Researcher: The target is a DUF5666 domain-containing protein from Alphaproteobacteria: MFRFPTYAAAALLGLAWSPAEAHHSFAAFFEGSQTIKLTGKVTAFRFTNPHGIIAFDVTGPDGKVKQWAAETNSPAVLMRRGWTRMSVKPGDTITVEGWPSRDGKPYLRLRQASDAGGKPIGSAPFGQADEK

The starting design is an 87-residue minibinder: LPPLTEEQNRAMEAYLRQMQPQFDLVYEAFRVRARRYARALREAGADPERRRLAYFRYLYDLYEIQADAQELNEDIAEFYRRLRAQQ

A model of the two together, with the target as the first chain:
């Protein structure tokens, strides 16, 4: 059985939104004016809705390990960019680039990830909510 | 416009079947986000700032899913145009 796309559930919520409102929503949580780049060892990859999470450990210059998380786009977007549940695995070395959380926690919104060899994971970087 | 040939109809059906898992993920994402919003509102209670942030988080998530759904629809339209161009 095939279901052609319908968004009845979204319409039932009665939400009006625009690119400007989406931009303001992103900016409430992430610093969109700059990205940071971190390299660390993956501890988990959640390939689930509403968005994926890559958990990874970053060793600082003092030798201390800090646990980070990168929020990804949804699984549907990840799949369209060539990601699978196996694209990132615990124990992998990963370099992530993304927008840091405004609250200063070790949390970012993923723009792009690369494997240990520097090869990009997926077919294209992700944008902010209001970017094309 | 002439109707699709029998072969073109089979190709369209196969393509749509291949796309179905991505639409299923989009439908699930809408449902999960609605539940997360309801939970965030309950946790916020009457606090107007926490309620506002819950609403903005919901809008951010909703915009991402609707943009992805629109991209899927555009892929289908492009596939259809390619089939028509073979006539």
């Amino acid at each position: 059985m095939f279901r052609f796309p319908t968004y009845a559930a979204a319409a039932l919520l009665g939400l009006a939104w625009s690119p400007a409102e989406a931009h303001h929503s992103f900016a409430a949580f992430f610093e969109g004016s700059q990205t940071i780049k971190l390299t660390g060892k993956v501890t988990a990859f959640r390939f689930t809705n509403p968005h994926g999470i890559i958990a990874f450990d970053v060793t600082g210059p003092d030798g201390k390990v800090k646990q980070w998380a990168a929020e990804t786009n949804s699984p549907a977007v990840l799949m369209r960019r060539g990601w699978t549940r196996m694209s990132v695995k615990p124990g992998d070395t990963i370099t992530v680039e993304g927008w840091p959380s405004r609250d200063g926690k070790p949390y970012l919104r993923l723009r792009q990830a690369s494997d240990a060899g520097g090869k990009p994971i997926g077919s294209a970087p992700f944008g902010q909510a209001d970017e094309k | 416009l002439p109707p699709l040939t029998e072969e073109q109809n089979r190709a369209m059906e196969a393509y749509l079947r291949q796309m179905q898992p991505q639409f299923d993920l989009v439908y699930e994402a809408f449902r999960v986000r609605a539940r997360r919003y309801a939970r965030a509102l309950r946790e916020a209670g009457a606090d107007p700032e926490r309620r506002r942030l819950a609403y903005f988080r919901y809008l951010y998530d909703l915009y991402e899913i609707q943009a992805d759904a629109q991209e899927l629809n555009e892929d289908i339209a492009e596939f259809y145009r390619r089939l028509r161009a073979q006539q």

Where do they meet?

Modeller: Binder helix 1 lies against the target's Asn49–Pro50 loop and Pro75–Arg80 stretch. Helix 2 covers target Phe26 and Phe29 and forms salt bridges with Glu71, Arg80, Arg81 and Arg109. All structures and outcomes here are computed predictions, without experimental confirmation.

Researcher: The first trial combines D24R, Y60R and A69I. Of the old residues, only Tyr60 has steady contacts, touching target Ser25, Phe26 and Ala129 and hydrogen-bonding to Arg109. True or false: this favors binding?

Modeller: False; predicted binding worsens. The pose is uncertain, and no single replacement can be blamed.

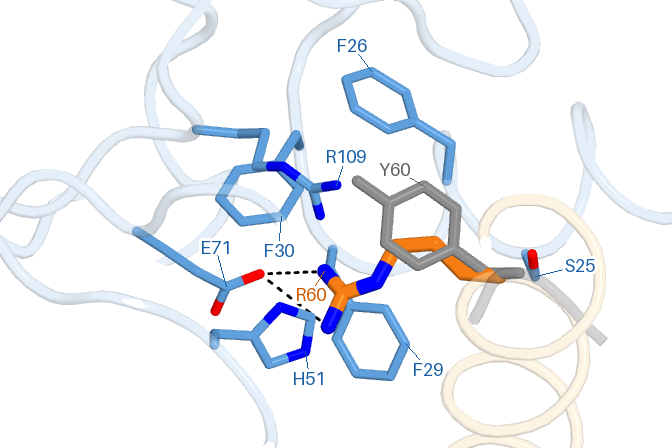
Y60R near target Phe26, Glu71 and Arg109, with the old side chain gray, the new orange and target residues blue. Throughout, dashed lines are the polar contacts of just the one model drawn; some don't hold up in repeat predictions, and the text doesn't count them.

Researcher: Binder Leu16 touches target Phe2, Ala29 grazes Asn49, and Ala69 has no steady partner. After L16V, A29M and A69L, is binding more or less avid?

Modeller: Less avid, by prediction. Enlarging either alanine might cause crowding, but there is no reliable pose to check.

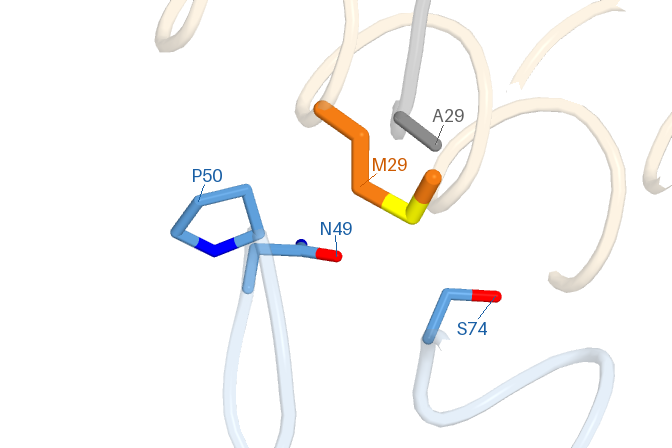
A29M near target Asn49 and Pro50.

Researcher: How does Y60L alone compare, removing the ring beside target Phe26?

Modeller: It is predicted to bind worse. Its placement is unresolved, but leucine cannot hydrogen-bond to target Arg109 and has less reach, which may explain the loss.

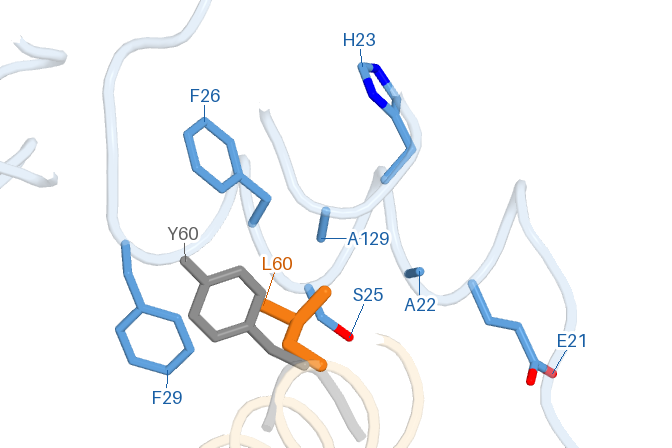
Y60L laid onto the earlier pose, near target Ser25, Phe26 and Phe29.

Researcher: D24N neutralizes a helix 1 residue without steady target contact. Keep, cut or indifferent?

Modeller: Indifferent; modelled binding is flat. Asparagine finds no partner either, so this charge seems dispensable.

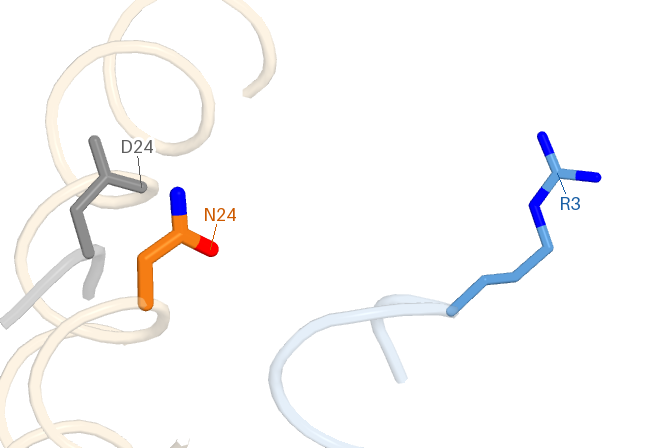
D24N near target Arg3.

Researcher: Binder Gln66 rests against target Trp17. Is binding lower or higher after Q66R?

Modeller: Neither, as computed. Both long side chains could lie against an aromatic ring, though arginine's position is uncertain.

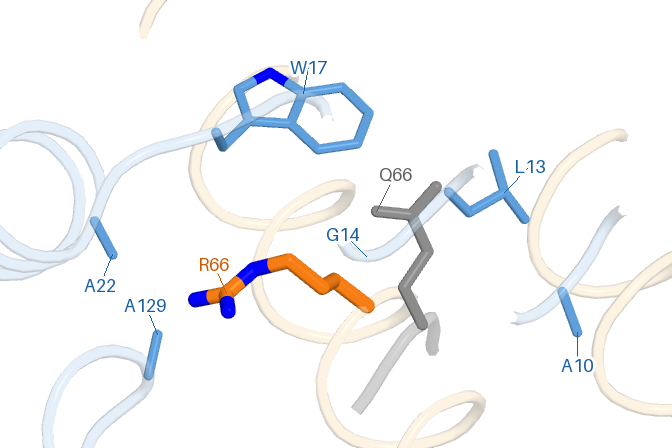
Q66R near target Leu13 and Trp17.

Researcher: Binder Leu72 lies along target Arg80. Does L72Q improve affinity?

Modeller: No, predicted affinity drops. No dependable pose emerges, but a polar amide may suit the arginine's hydrocarbon stem less well.

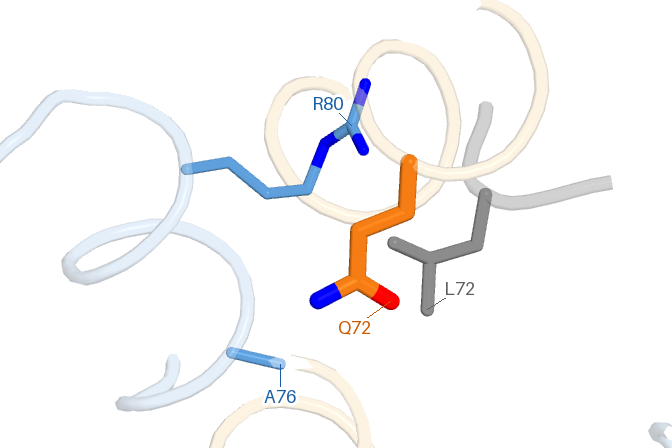
L72Q laid onto the earlier pose, near target Ala76 and Arg80.

Researcher: D24R reverses the charge of the binder's unpartnered Asp24. True or false: binding benefits?

Modeller: False; expected binding is unaffected, with the pose unsettled. That points to Y60R, A69I or the combination for the first trial's loss.

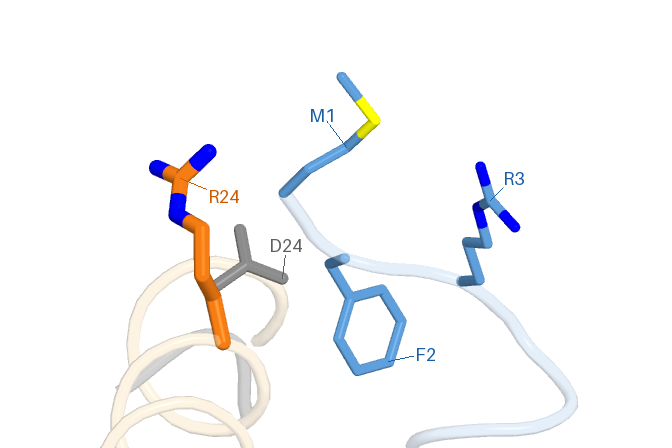
D24R near target Met1, Phe2 and Arg3.

Researcher: Binder Arg33 hydrogen-bonds to target Pro50's backbone, while Asp68 and Leu72 touch target Val77 and Arg80. More or less avid after R33A, D68S and L72M?

Modeller: Apparently neither, in the prediction. Ala33 and Met72 lack steady contacts, and Ser68 only brushes target Val77. The binder shifts, and its Tyr60 gains a hydrogen bond to target Glu71, perhaps compensating.

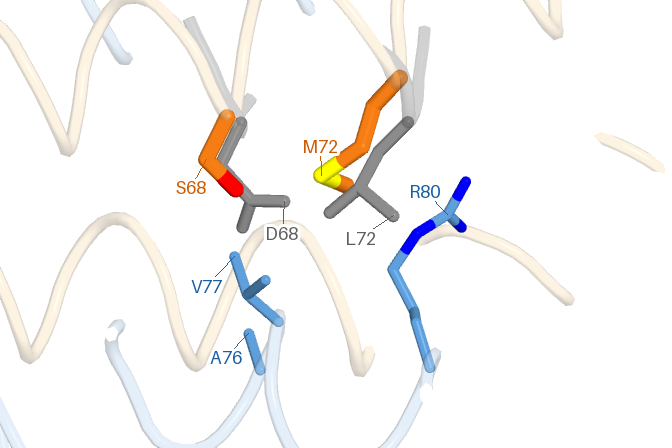
D68S and L72M near target Val77 and Arg80.

Researcher: Next come Q22L, L25A and Y63Q. Gln22 touches target Arg80, Leu25 meets target Pro75, Ala76 and Met79, and Tyr63 meets target Trp17, Ala22 and Ala129. How does this compare?

Modeller: It binds worse in the model, so the start remains the working design. Lost nonpolar surface is a possible cause, but the pose is unreliable.

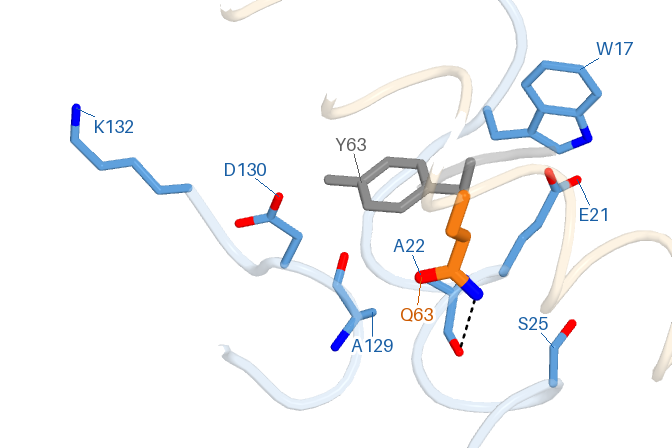
Y63Q near target Trp17, Ala22 and Ser25.

Researcher: Your call on Q22L alone, replacing that glutamine beside target Arg80?

Modeller: Keep; predicted binding improves, and this becomes the working design. Leu22 settles against target Met79, a hydrophobic pairing that probably supplies the gain. Elsewhere, binder Arg33 lets go of target Pro50.

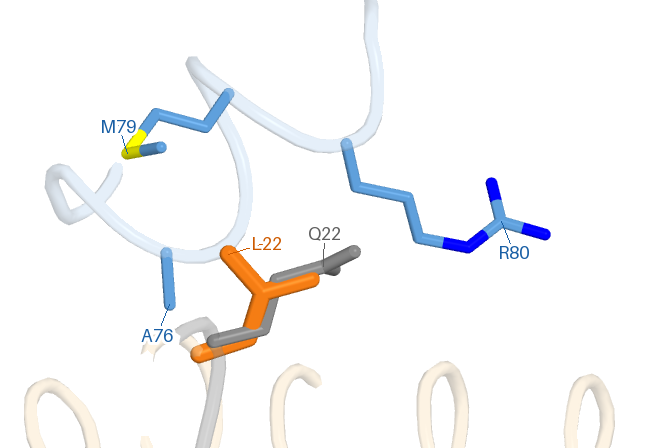
Q22L near target Ala76, Met79 and Arg80.

Researcher: Now L22M, Y27S and E64K. Leu22 touches target Met79, Tyr27 skims target Thr6 and Ala10, and Glu64 pairs with target Arg109 near Glu71. Lower or higher?

Modeller: Predicted binding is far lower, with no trustworthy pose. Lysine could turn attraction to target Arg109 into repulsion, though the other replacements may contribute.

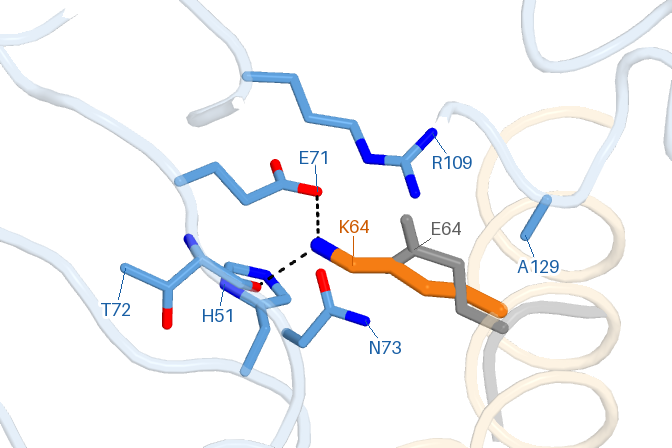
E64K near target His51, Glu71 and Arg109.

Researcher: Binder Tyr63 now touches target Ala22, Ala129 and Asp130, hydrogen-bonding to Ala129's backbone. Does Y63Q alone improve affinity?

Modeller: No, computed affinity is steady. Glutamine only grazes target Ser25 and Asp130, suggesting the ring's contacts add little.

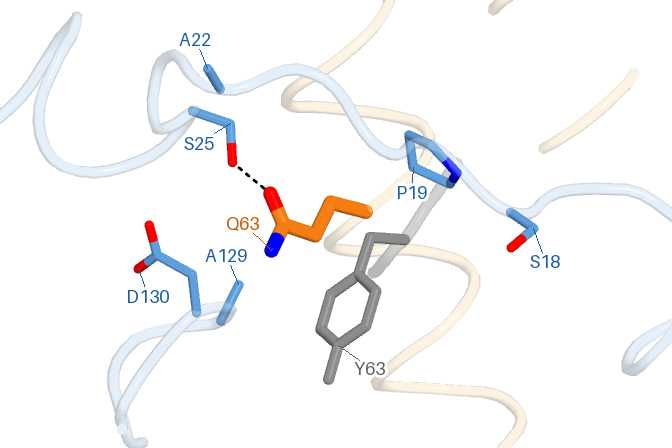
Y63Q near target Ala22, Ser25 and Asp130.

Researcher: Phe23 has no steady target contact in the working design. True or false: F23M favors binding?

Modeller: False; predicted binding is unaffected. Methionine also stays unengaged, which probably explains the tolerance.

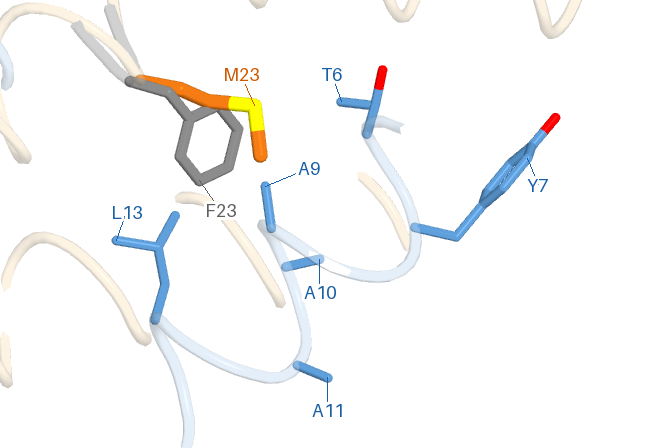
F23M near target Thr6, Tyr7 and Ala10.

Researcher: Binder Glu13 and Ala29 touch target Phe2 and Asn49, while Asp68 meets target Val77 and hydrogen-bonds to Ser74. More or less avid after E13L, A29Q and D68K?

Modeller: Far less avid, the prediction suggests. The geometry is unresolved. Lysine might be repelled by target Arg80, or glutamine might crowd the loop, but neither is isolated.

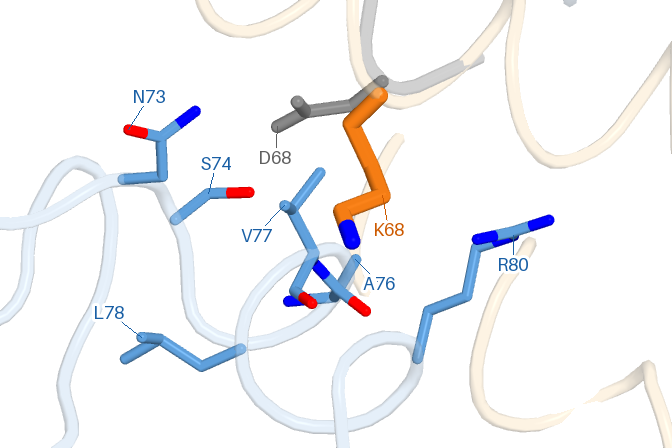
D68K laid onto the earlier pose, near target Ser74, Val77 and Arg80.

Researcher: Consider F56L, Y60R and D61E. Phe56 and Tyr60 cover the target's Ser25–Phe30 patch, and Asp61 brushes target Pro50 and His51. How does binding compare?

Modeller: It is modelled as comparable. Leu56 retains target Phe29, and Glu61 reaches target Pro50 and His51. Arg60 forms a salt bridge with target Glu71 but approaches the like-charged Arg109, so gains and losses may cancel.

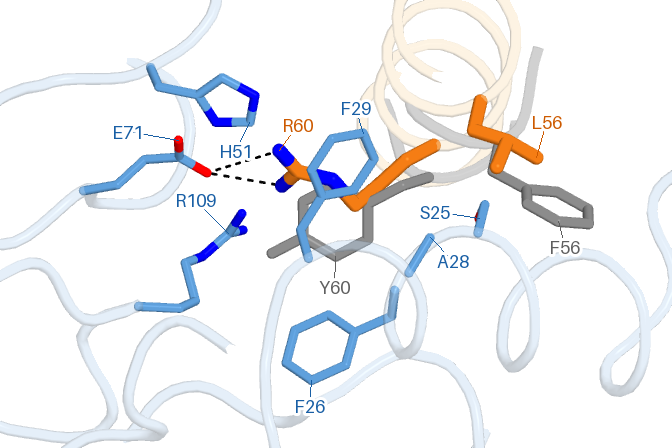
Y60R and F56L near target Phe29, Glu71 and Arg109.

Researcher: Your call on L25A, D61E and A69I? Leu25 touches target Pro75 and Ala76, with a backbone hydrogen bond to Asn49. Asp61 skims the target loop, and Ala69 lacks a steady partner.

Modeller: Cut; predicted binding worsens greatly, leaving no clear pose. Every set with L25A or a larger residue at 69 has lost ground, so both are suspects.

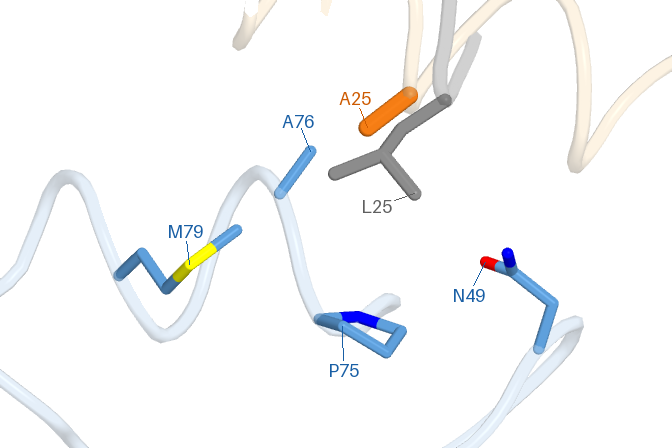
L25A laid onto the earlier pose, near target Asn49, Pro75 and Ala76.

Researcher: Binder Arg33 now lacks steady contact, Arg36 touches target Pro50, and Tyr63 meets target Ala22, Ala129 and Asp130. Lower or higher after R33A, R36Q and Y63Q?

Modeller: Predicted binding is far higher, and all three carry forward. Ala33 grazes target Pro50, Gln36 stays against it, and Gln63 hydrogen-bonds to target Ser25 and Ala22's backbone. Binder Tyr60 also gains contact with target Phe29, and Asp68 a hydrogen bond to target Asn73. Since Y63Q alone is neutral, removing the bulky arginines may let the helices seat better, but the credit belongs to the set.

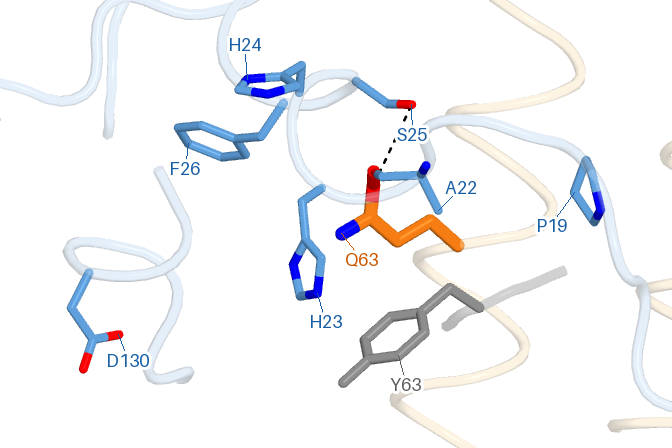
Y63Q near target Ala22, Ser25 and Phe26.

Researcher: Which design ranks best overall?

Modeller: The one carrying Q22L, R33A, R36Q and Y63Q, predicted to bind far better than the start: LPPLTEEQNRAMEAYLRQMQPLFDLVYEAFRVAARQYARALREAGADPERRRLAYFRYLYDLQEIQADAQELNEDIAEFYRRLRAQQ

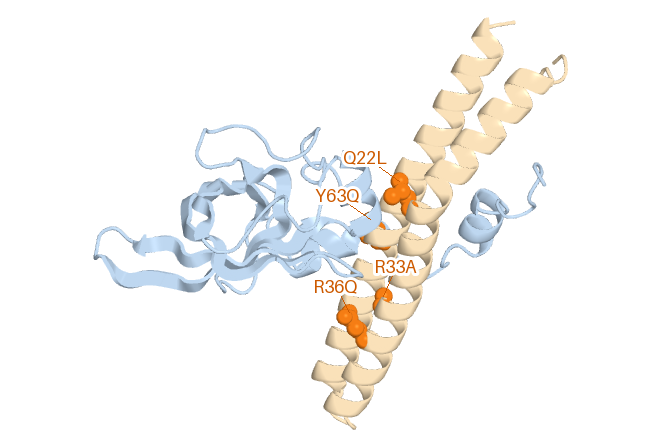
The final complex, with the target pale blue, the binder pale orange and side chains differing from the start as orange spheres.

Researcher: What does this target want from a binder?

Modeller: On helix 1, the predictions favor leucine at 22 against target Met79, and probably at 25 against target Pro75 and Ala76. Near target Pro50, they favor smaller, neutral residues at 33 and 36, in combination with glutamine at 63 bonding to target Ala22 and Ser25.

On helix 2, binder Tyr60 offers a ring to the target's phenylalanines and a hydroxyl to its Glu71 and Arg109. Position 72 appears to prefer a nonpolar side chain. The favored design also matches charges: binder Arg57 with target Glu71, binder Glu64 with target Arg109, and binder Glu71 and Asp75 with the target's Arg80–Arg81 patch.

The predictions argue directly against Y60L and L72Q. Lysine at 64 or 68, alanine at 25 and larger residues at 29 or 69 look risky, though only from combined replacements. Binder positions 23, 24 and 66 tolerate the single changes tried.